Scientist: The target is an acyl-ACP thioesterase N-terminal hotdog domain-containing protein from Bacteroidota: MINNSFSYTLIVSESDIDTLNHVNNITYLQWVQNAAQKHWAILSNSEIDENYVWVVIRHEIDYFLPAILNDKITVSTYIGDSYGVKSERFVKIKKGDKILAKAKTIWCLLDKNTMKPVKVPSEIMAILQSEKA

The starting design is a 74-residue minibinder: MKNLSIEELIRLISEKYNEHDSNPDLSDEELAEIIEVAVAGMKRLGMEPFAGMDLAPAMKEVYKKLKKMLEEEQ

Here is the predicted structure of the unmutated complex.
């Protein structure tokens, strides 16, 4: 089972487009965030969620092509390297075979009780690297 | 630094935001200091960090709200 990747699809709606008739950059970031949240919801469990929380400390996003009303969008994500208190995530936003945007997001793990960064514990590291599970 | 004035919090938030913005390779310790200041500012405003929170825009929001709170007190 491949647990380090996830994808979902959507149809661009009128609420997604700006006055230039294409999807604004903030919406692309929302799609990036949604992919991460949906994926982590599948991978995590109540014990982990009661003790830990992830926050974003960096987004790097490259924009290649616009999205417009009624486009069918595929958002694909996979977990990259994880080290110390951090985990890398990559996201690709596509319309058919065309890449619209690519993102790299750096996540930081916090202890939910102290709200301080914590070294990624072995049980979470195993989940993040779960190609081997 | 738990009982900092609003003015001191505004200064620290600005300082730590600039450290975050200017350094893509923060150490774990540097990152912990930045997050501690952000959380302190959020708590002063009655806000809580949440899963998936984007640190940089959160710090900007906290800065703006603290400035507004200070202006209303003066």
């Amino acid at each position: 089972m491949i647990n380090n990747s996830f994808s979902y699809t959507l149809i661009v709606s009128e609420s997604d487009i700006d006055t230039l008739n294409h999807v604004n950059n903030i919406t692309y970031l929302q799609w990036v965030q949604n992919a991460a949240q949906k994926h982590w919801a599948i991978l995590s469990n109540s014990e982990i969620d009661e003790n830990y929380v992830w926050v974003v400390i960096r987004h790097e996003i490259d924009y290649f092509l616009p999205a417009i009303l009624n486009d069918k969008i595929t958002v694909s994500t996979y977990i990259g390297d994880s080290y110390g208190v951090k985990s890398e995530r990559f996201v690709k936003i596509k319309k058919g075979d065309k890449i619209l945007a690519k993102a790299k997001t750096i996540w930081c793990l916090l202890d939910k009780n102290t709200m301080k960064p914590v070294k990624v514990p072995s049980e979470i590291m195993a989940i993040l690297q779960s190609e081997k599970a | 630094m738990k009982n900092l004035s609003i003015e001191e919090l505004i200064r620290l938030i600005s300082e730590k935001y600039n450290e975050h913005d200017s350094n893509p390779d923060l150490s774990d310790e540097e990152l912990a200091e930045i997050i501690e200041v952000a959380v302190a500012g959020m708590k002063r405003l009655g806000m809580e960090p949440f899963a998936g929170m984007d640190l940089a825009p959160a710090m900007k929001e906290v800065y703006k709200k603290l400035k507004k709170m200070l202006e209303e007190e003066q």

How does it sit?

Colleague: All structures and outcomes here are computed predictions, not measurements. Binder G52, M53 and L55 form backbone hydrogen bonds with a target strand at W54 and V56. The binder's second helix lies against target I57, V85, C108, L110, M115 and P117, while H20, in its first helix, hydrogen-bonds to the I57 backbone.

Scientist: What about H20V with M53K? Loop residue M53 also rests on target V55.

Colleague: Predicted affinity decreases. The I57 bond and V55 packing both disappear, and either loss could be responsible.

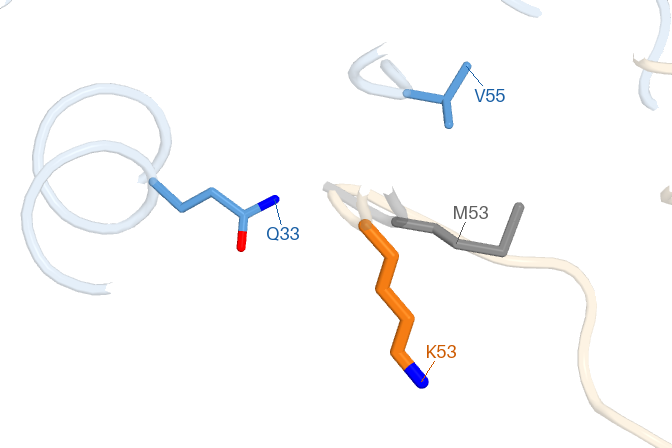
M53K near target Q33 and V55, with the old side chain gray, the new one orange and target residues blue. Throughout, dashed lines are the polar contacts of just the one model drawn; only those that persist from model to model count as bonds in the text.

Scientist: And A51L with G52N, in that loop? A51 brushes target Q37, V53 and W54; G52 bonds to W54.

Colleague: This mutant comes out behind in the prediction. Leucine finds no lasting partner, the W54 bond goes, and binder P49 leaves target M115, suggesting a shifted loop.

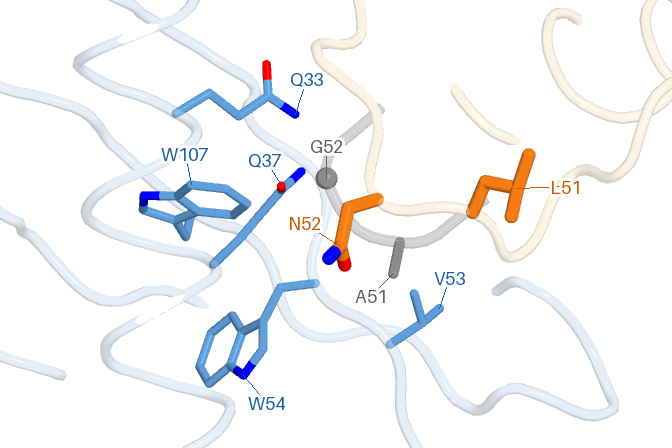
G52N and A51L near target Q33, Q37, V53 and W54.

Scientist: Suppose A51I replaces that lightly touching alanine, and M53V the methionine on target V55?

Colleague: The modelled interaction gets weaker. Isoleucine meets target V53, but valine keeps only the backbone bond, perhaps being too short to reach V55.

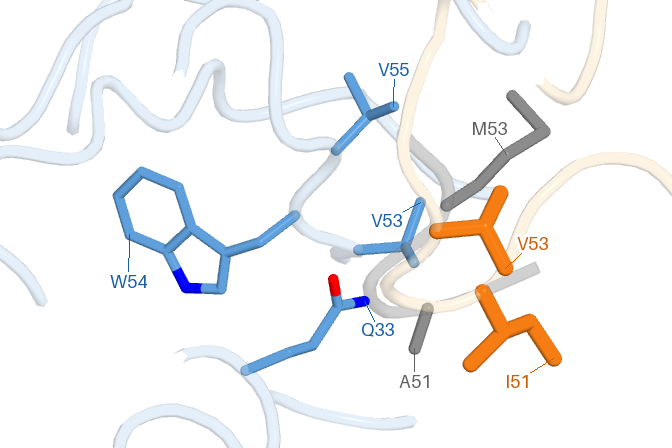
M53V and A51I beside target V53, W54 and V55.

Scientist: How do H20S and M53G fare, at the contacts with target I57 and V55?

Colleague: Predicted binding is weaker. Both contacts vanish although glycine still bonds to target V56, so backbone pairing alone seems insufficient.

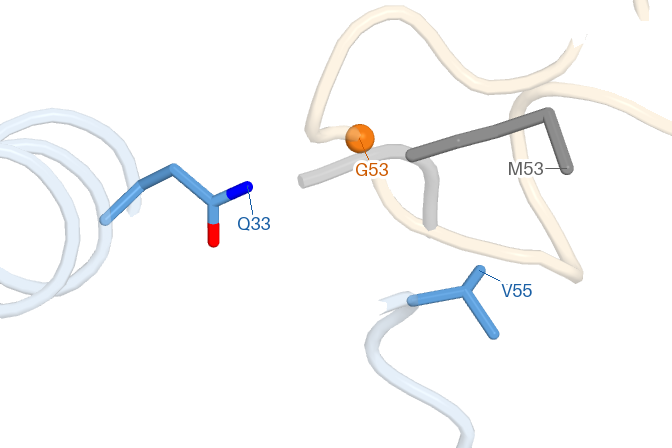
M53G near target Q33 and V55.

Scientist: What of F50K with G52M? F50 skims target V53 through V55, beside glycine's bond to W54.

Colleague: Predicted affinity is about unchanged, so the starting design remains the incumbent. Methionine keeps that bond, adds one from its backbone to target Q33, and nestles against A36, Q37, W40 and W107. Lysine merely grazes V53, so a loss there may offset a gain.

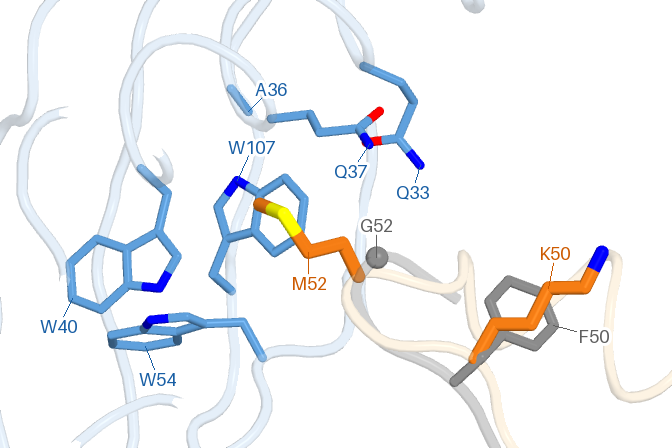
G52M and F50K with target Q33, A36, Q37, W40 and W107.

Scientist: Take E19Q with I35Y. E19, in the first helix, has no stable contact; I35, in the second, touches target L110 and P117.

Colleague: The predicted effect is negative. Glutamine stays free, tyrosine adds target V55, and bonds to R58 and V85 appear elsewhere. However, binder A32 leaves P117, and binder D54 loses its bond to target H59. Burying a hydroxyl among nonpolar residues may be costly.

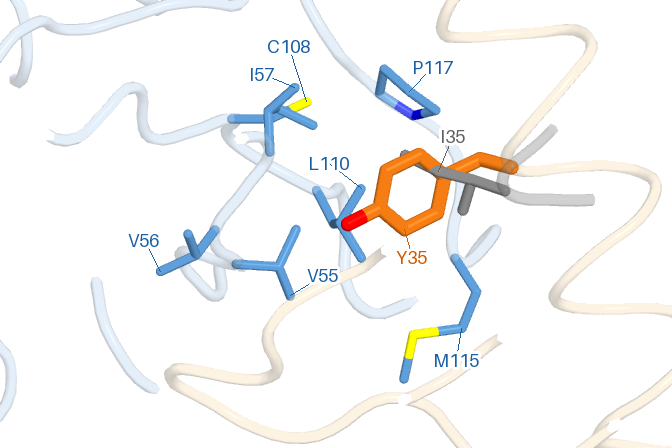
I35Y among target V55, L110 and P117.

Scientist: And A51G with L55M? A51 makes only glancing contacts, while L55, in the third helix, bonds to target V56 and leans on I57.

Colleague: Predicted affinity decreases. Methionine preserves both interactions, so contacts explain little. Glycine loses alanine's light touches and might loosen the loop.

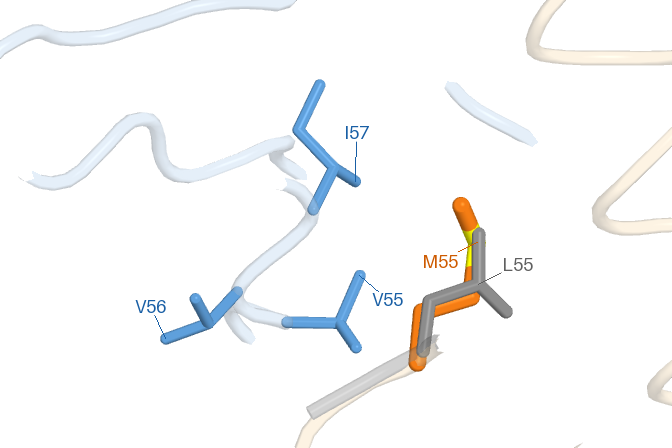
L55M beside target V55, V56 and I57.

Scientist: What happens with D28F and G52Q? D28, in the second helix, touches target V85, and G52 pairs with W54.

Colleague: The pair comes out behind in the prediction. Phenylalanine adds target P117, and Q52 reaches Q33, Q37 and W107. Binder L26 loses its backbone bond to target K86, which may outweigh those additions.

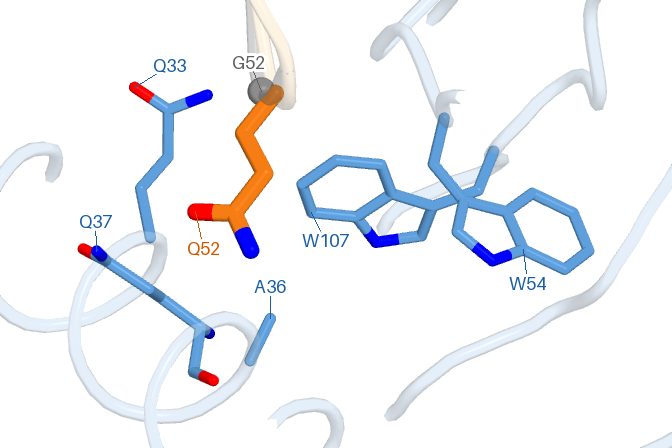
G52Q near target Q33, Q37, W54 and W107.

Scientist: How about D25N with I35F? Loop residue D25 has no regular partner; I35 sits on target L110 and P117.

Colleague: Predicted affinity increases, and this mutant becomes the incumbent. Phenylalanine keeps both contacts and adds target V55, I57 and C108, while binder L31 trades C108 for K86. The ring probably fills this hydrophobic patch better. N25 stays unengaged, though its contribution cannot be separated.

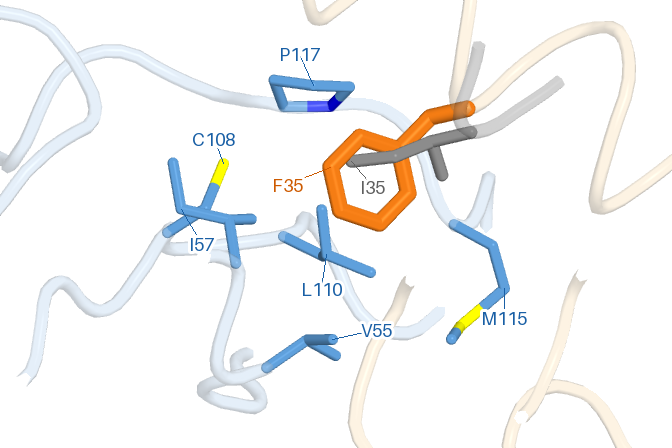
I35F among target V55, I57, C108, L110 and P117.

Scientist: From there, what do D28M and M53F do? D28 touches target V85, and M53 now only grazes V55.

Colleague: The modelled interaction gets weaker. M28 adds target P117, and F53 engages V55 and V56. Yet binder F50 leaves V55, and binder L26 and L31 both lose target K86. As with D28F, a bulky nonpolar residue may disturb that corner.

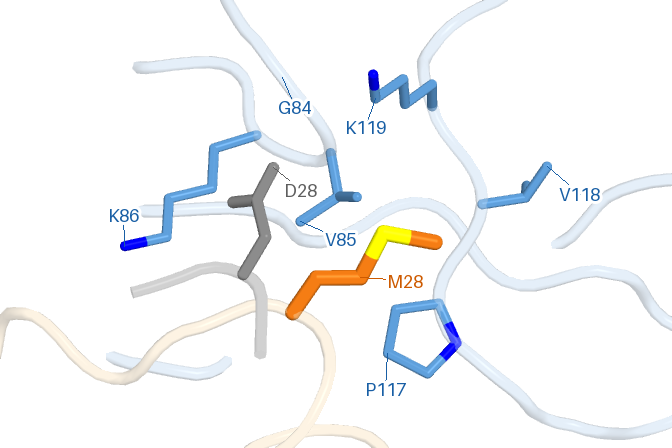
D28M near target V85, K86 and P117.

Scientist: What if D28M, beside target V85, accompanies F35D, replacing the ring on the hydrophobic patch?

Colleague: Predicted binding is far weaker, and no reliable arrangement emerges. Burying a charge in that patch is a plausible cause, although both substitutions may contribute.

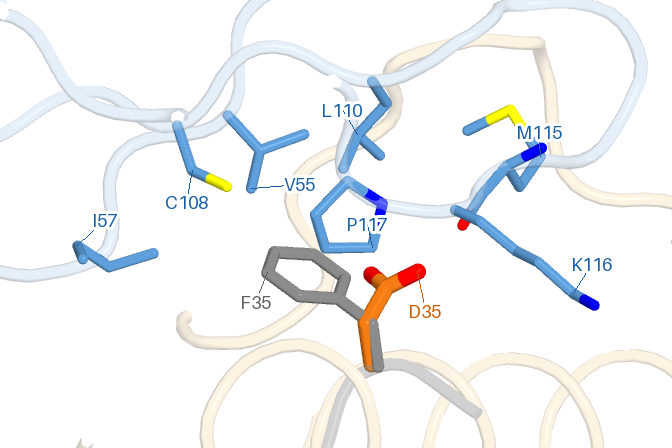
F35D, overlaid on the earlier design's pose, near target V55, I57, C108 and L110.

Scientist: And A32I with F35Y? A32 touches target P117, which the F35 ring also covers.

Colleague: The predicted effect is strongly negative, with the binder's placement too uncertain to assign contacts. The hydroxyl may again be unwelcome, and isoleucine could crowd the ring.

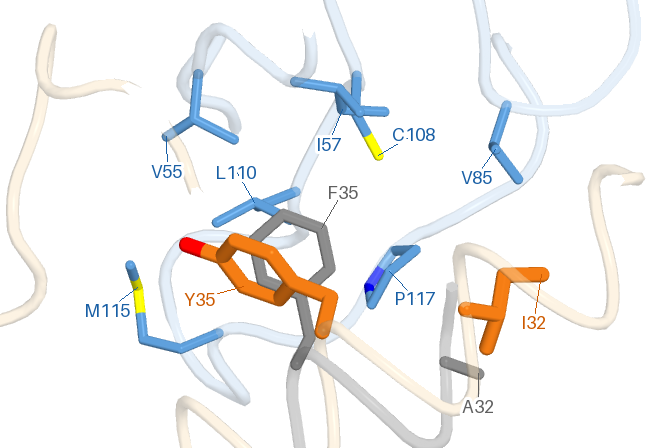
F35Y and A32I near target V55, V85, L110 and P117.

Scientist: Consider the loop substitutions E48R and D54V. E48 has no lasting contact; D54 touches target V56 and hydrogen-bonds to H59.

Colleague: This mutant comes out ahead in the prediction, and both substitutions carry forward. Arginine bonds to the backbone of target K112 and lies against M115. Valine rests on V56 and H59 without the hydrogen bond. Binder P49, G52 and M53 gain contacts, while A32 and F50 lose some. Together, arginine's reach and valine's nonpolar surface may seat the loop better.

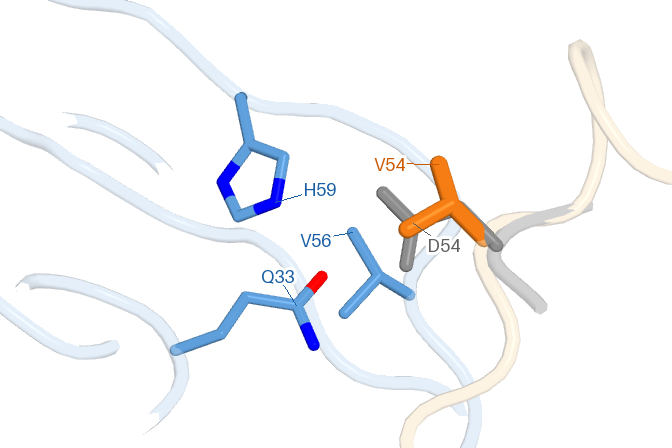
D54V beside target V56 and H59.

Scientist: What about Y17M with H20Y, in the first helix? Y17 has no settled partner; H20 bonds to target I57.

Colleague: Predicted affinity decreases. M17 stays free, and Y20 keeps the bond while pressing against I57. Binder P24 loses target R58, possibly because the larger ring displaces its loop.

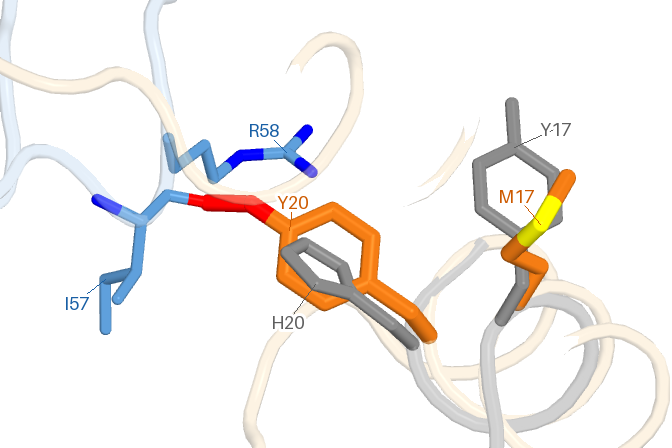
H20Y and Y17M with target I57 and R58.

Scientist: And H20D with L31F? H20 holds that same bond, while L31, in the second helix, contacts target I57 and K86.

Colleague: The modelled interaction gets much weaker, leaving no trustworthy placement. Charged aspartate cannot donate a hydrogen bond as histidine can, and phenylalanine may not fit; either could matter.

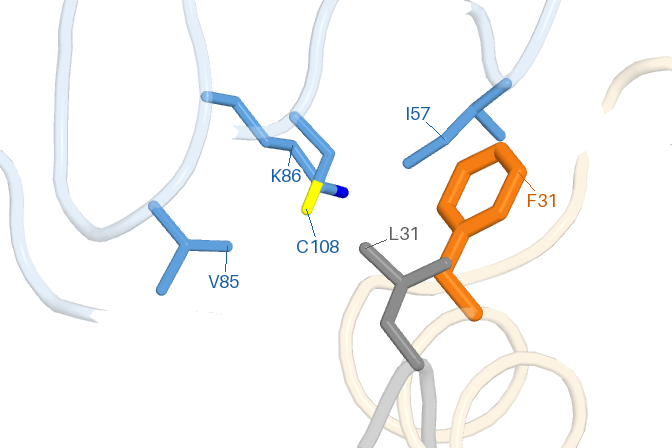
L31F among target I57, V85, K86 and C108.

Scientist: How does F50L with L55I fare? F50 skims target V53 through V55; L55 engages V56 and I57.

Colleague: Predicted binding is weaker than the incumbent's. The contacts stay the same and offer no explanation.

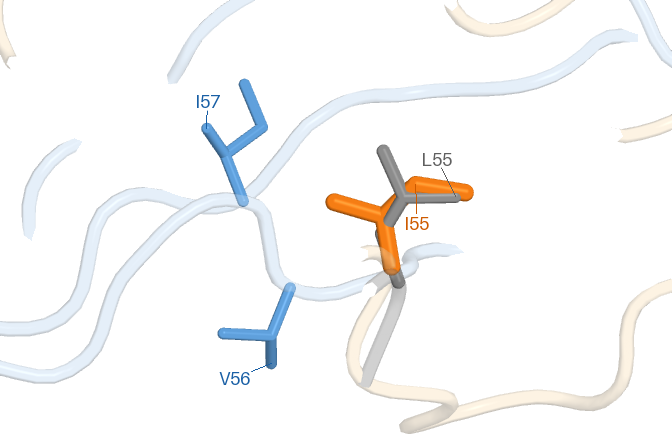
L55I beside target V56 and I57.

Scientist: Which design leads overall?

Colleague: The one carrying D25N, I35F, E48R and D54V. Its predicted binding is far stronger than the starting design's, with a confidently modelled interface.

Its sequence is: MKNLSIEELIRLISEKYNEHDSNPNLSDEELAEIFEVAVAGMKRLGMRPFAGMVLAPAMKEVYKKLKKMLEEEQ

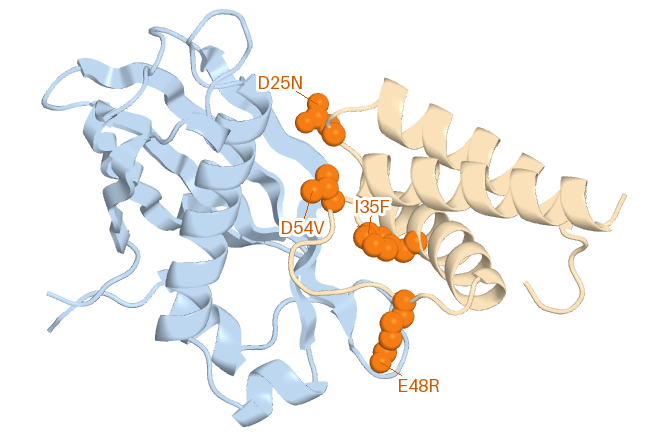
The final complex, with the target pale blue, the binder pale orange and side chains that differ from the start as orange spheres.

Scientist: So what does this target want from a binder?

Colleague: The predictions favor phenylalanine at binder position 35, covering target V55, I57, C108, L110 and P117, plus backbone pairing from binder G52, M53 and L55 to target W54 and V56. They also favor a long arginine at 48 together with a nonpolar valine at 54, while retaining the binder's hydrogen-bonding H20, small polar D28, and aliphatic L31, M53 and L55.

They disfavor a hydroxyl or negative charge at 35, bulky nonpolar residues at 28, and the replacements tried at 20 and 53. Because substitutions come in pairs, these individual preferences remain inferences. Extra contacts alone do not ensure stronger predicted binding, particularly when existing hydrogen bonds are lost.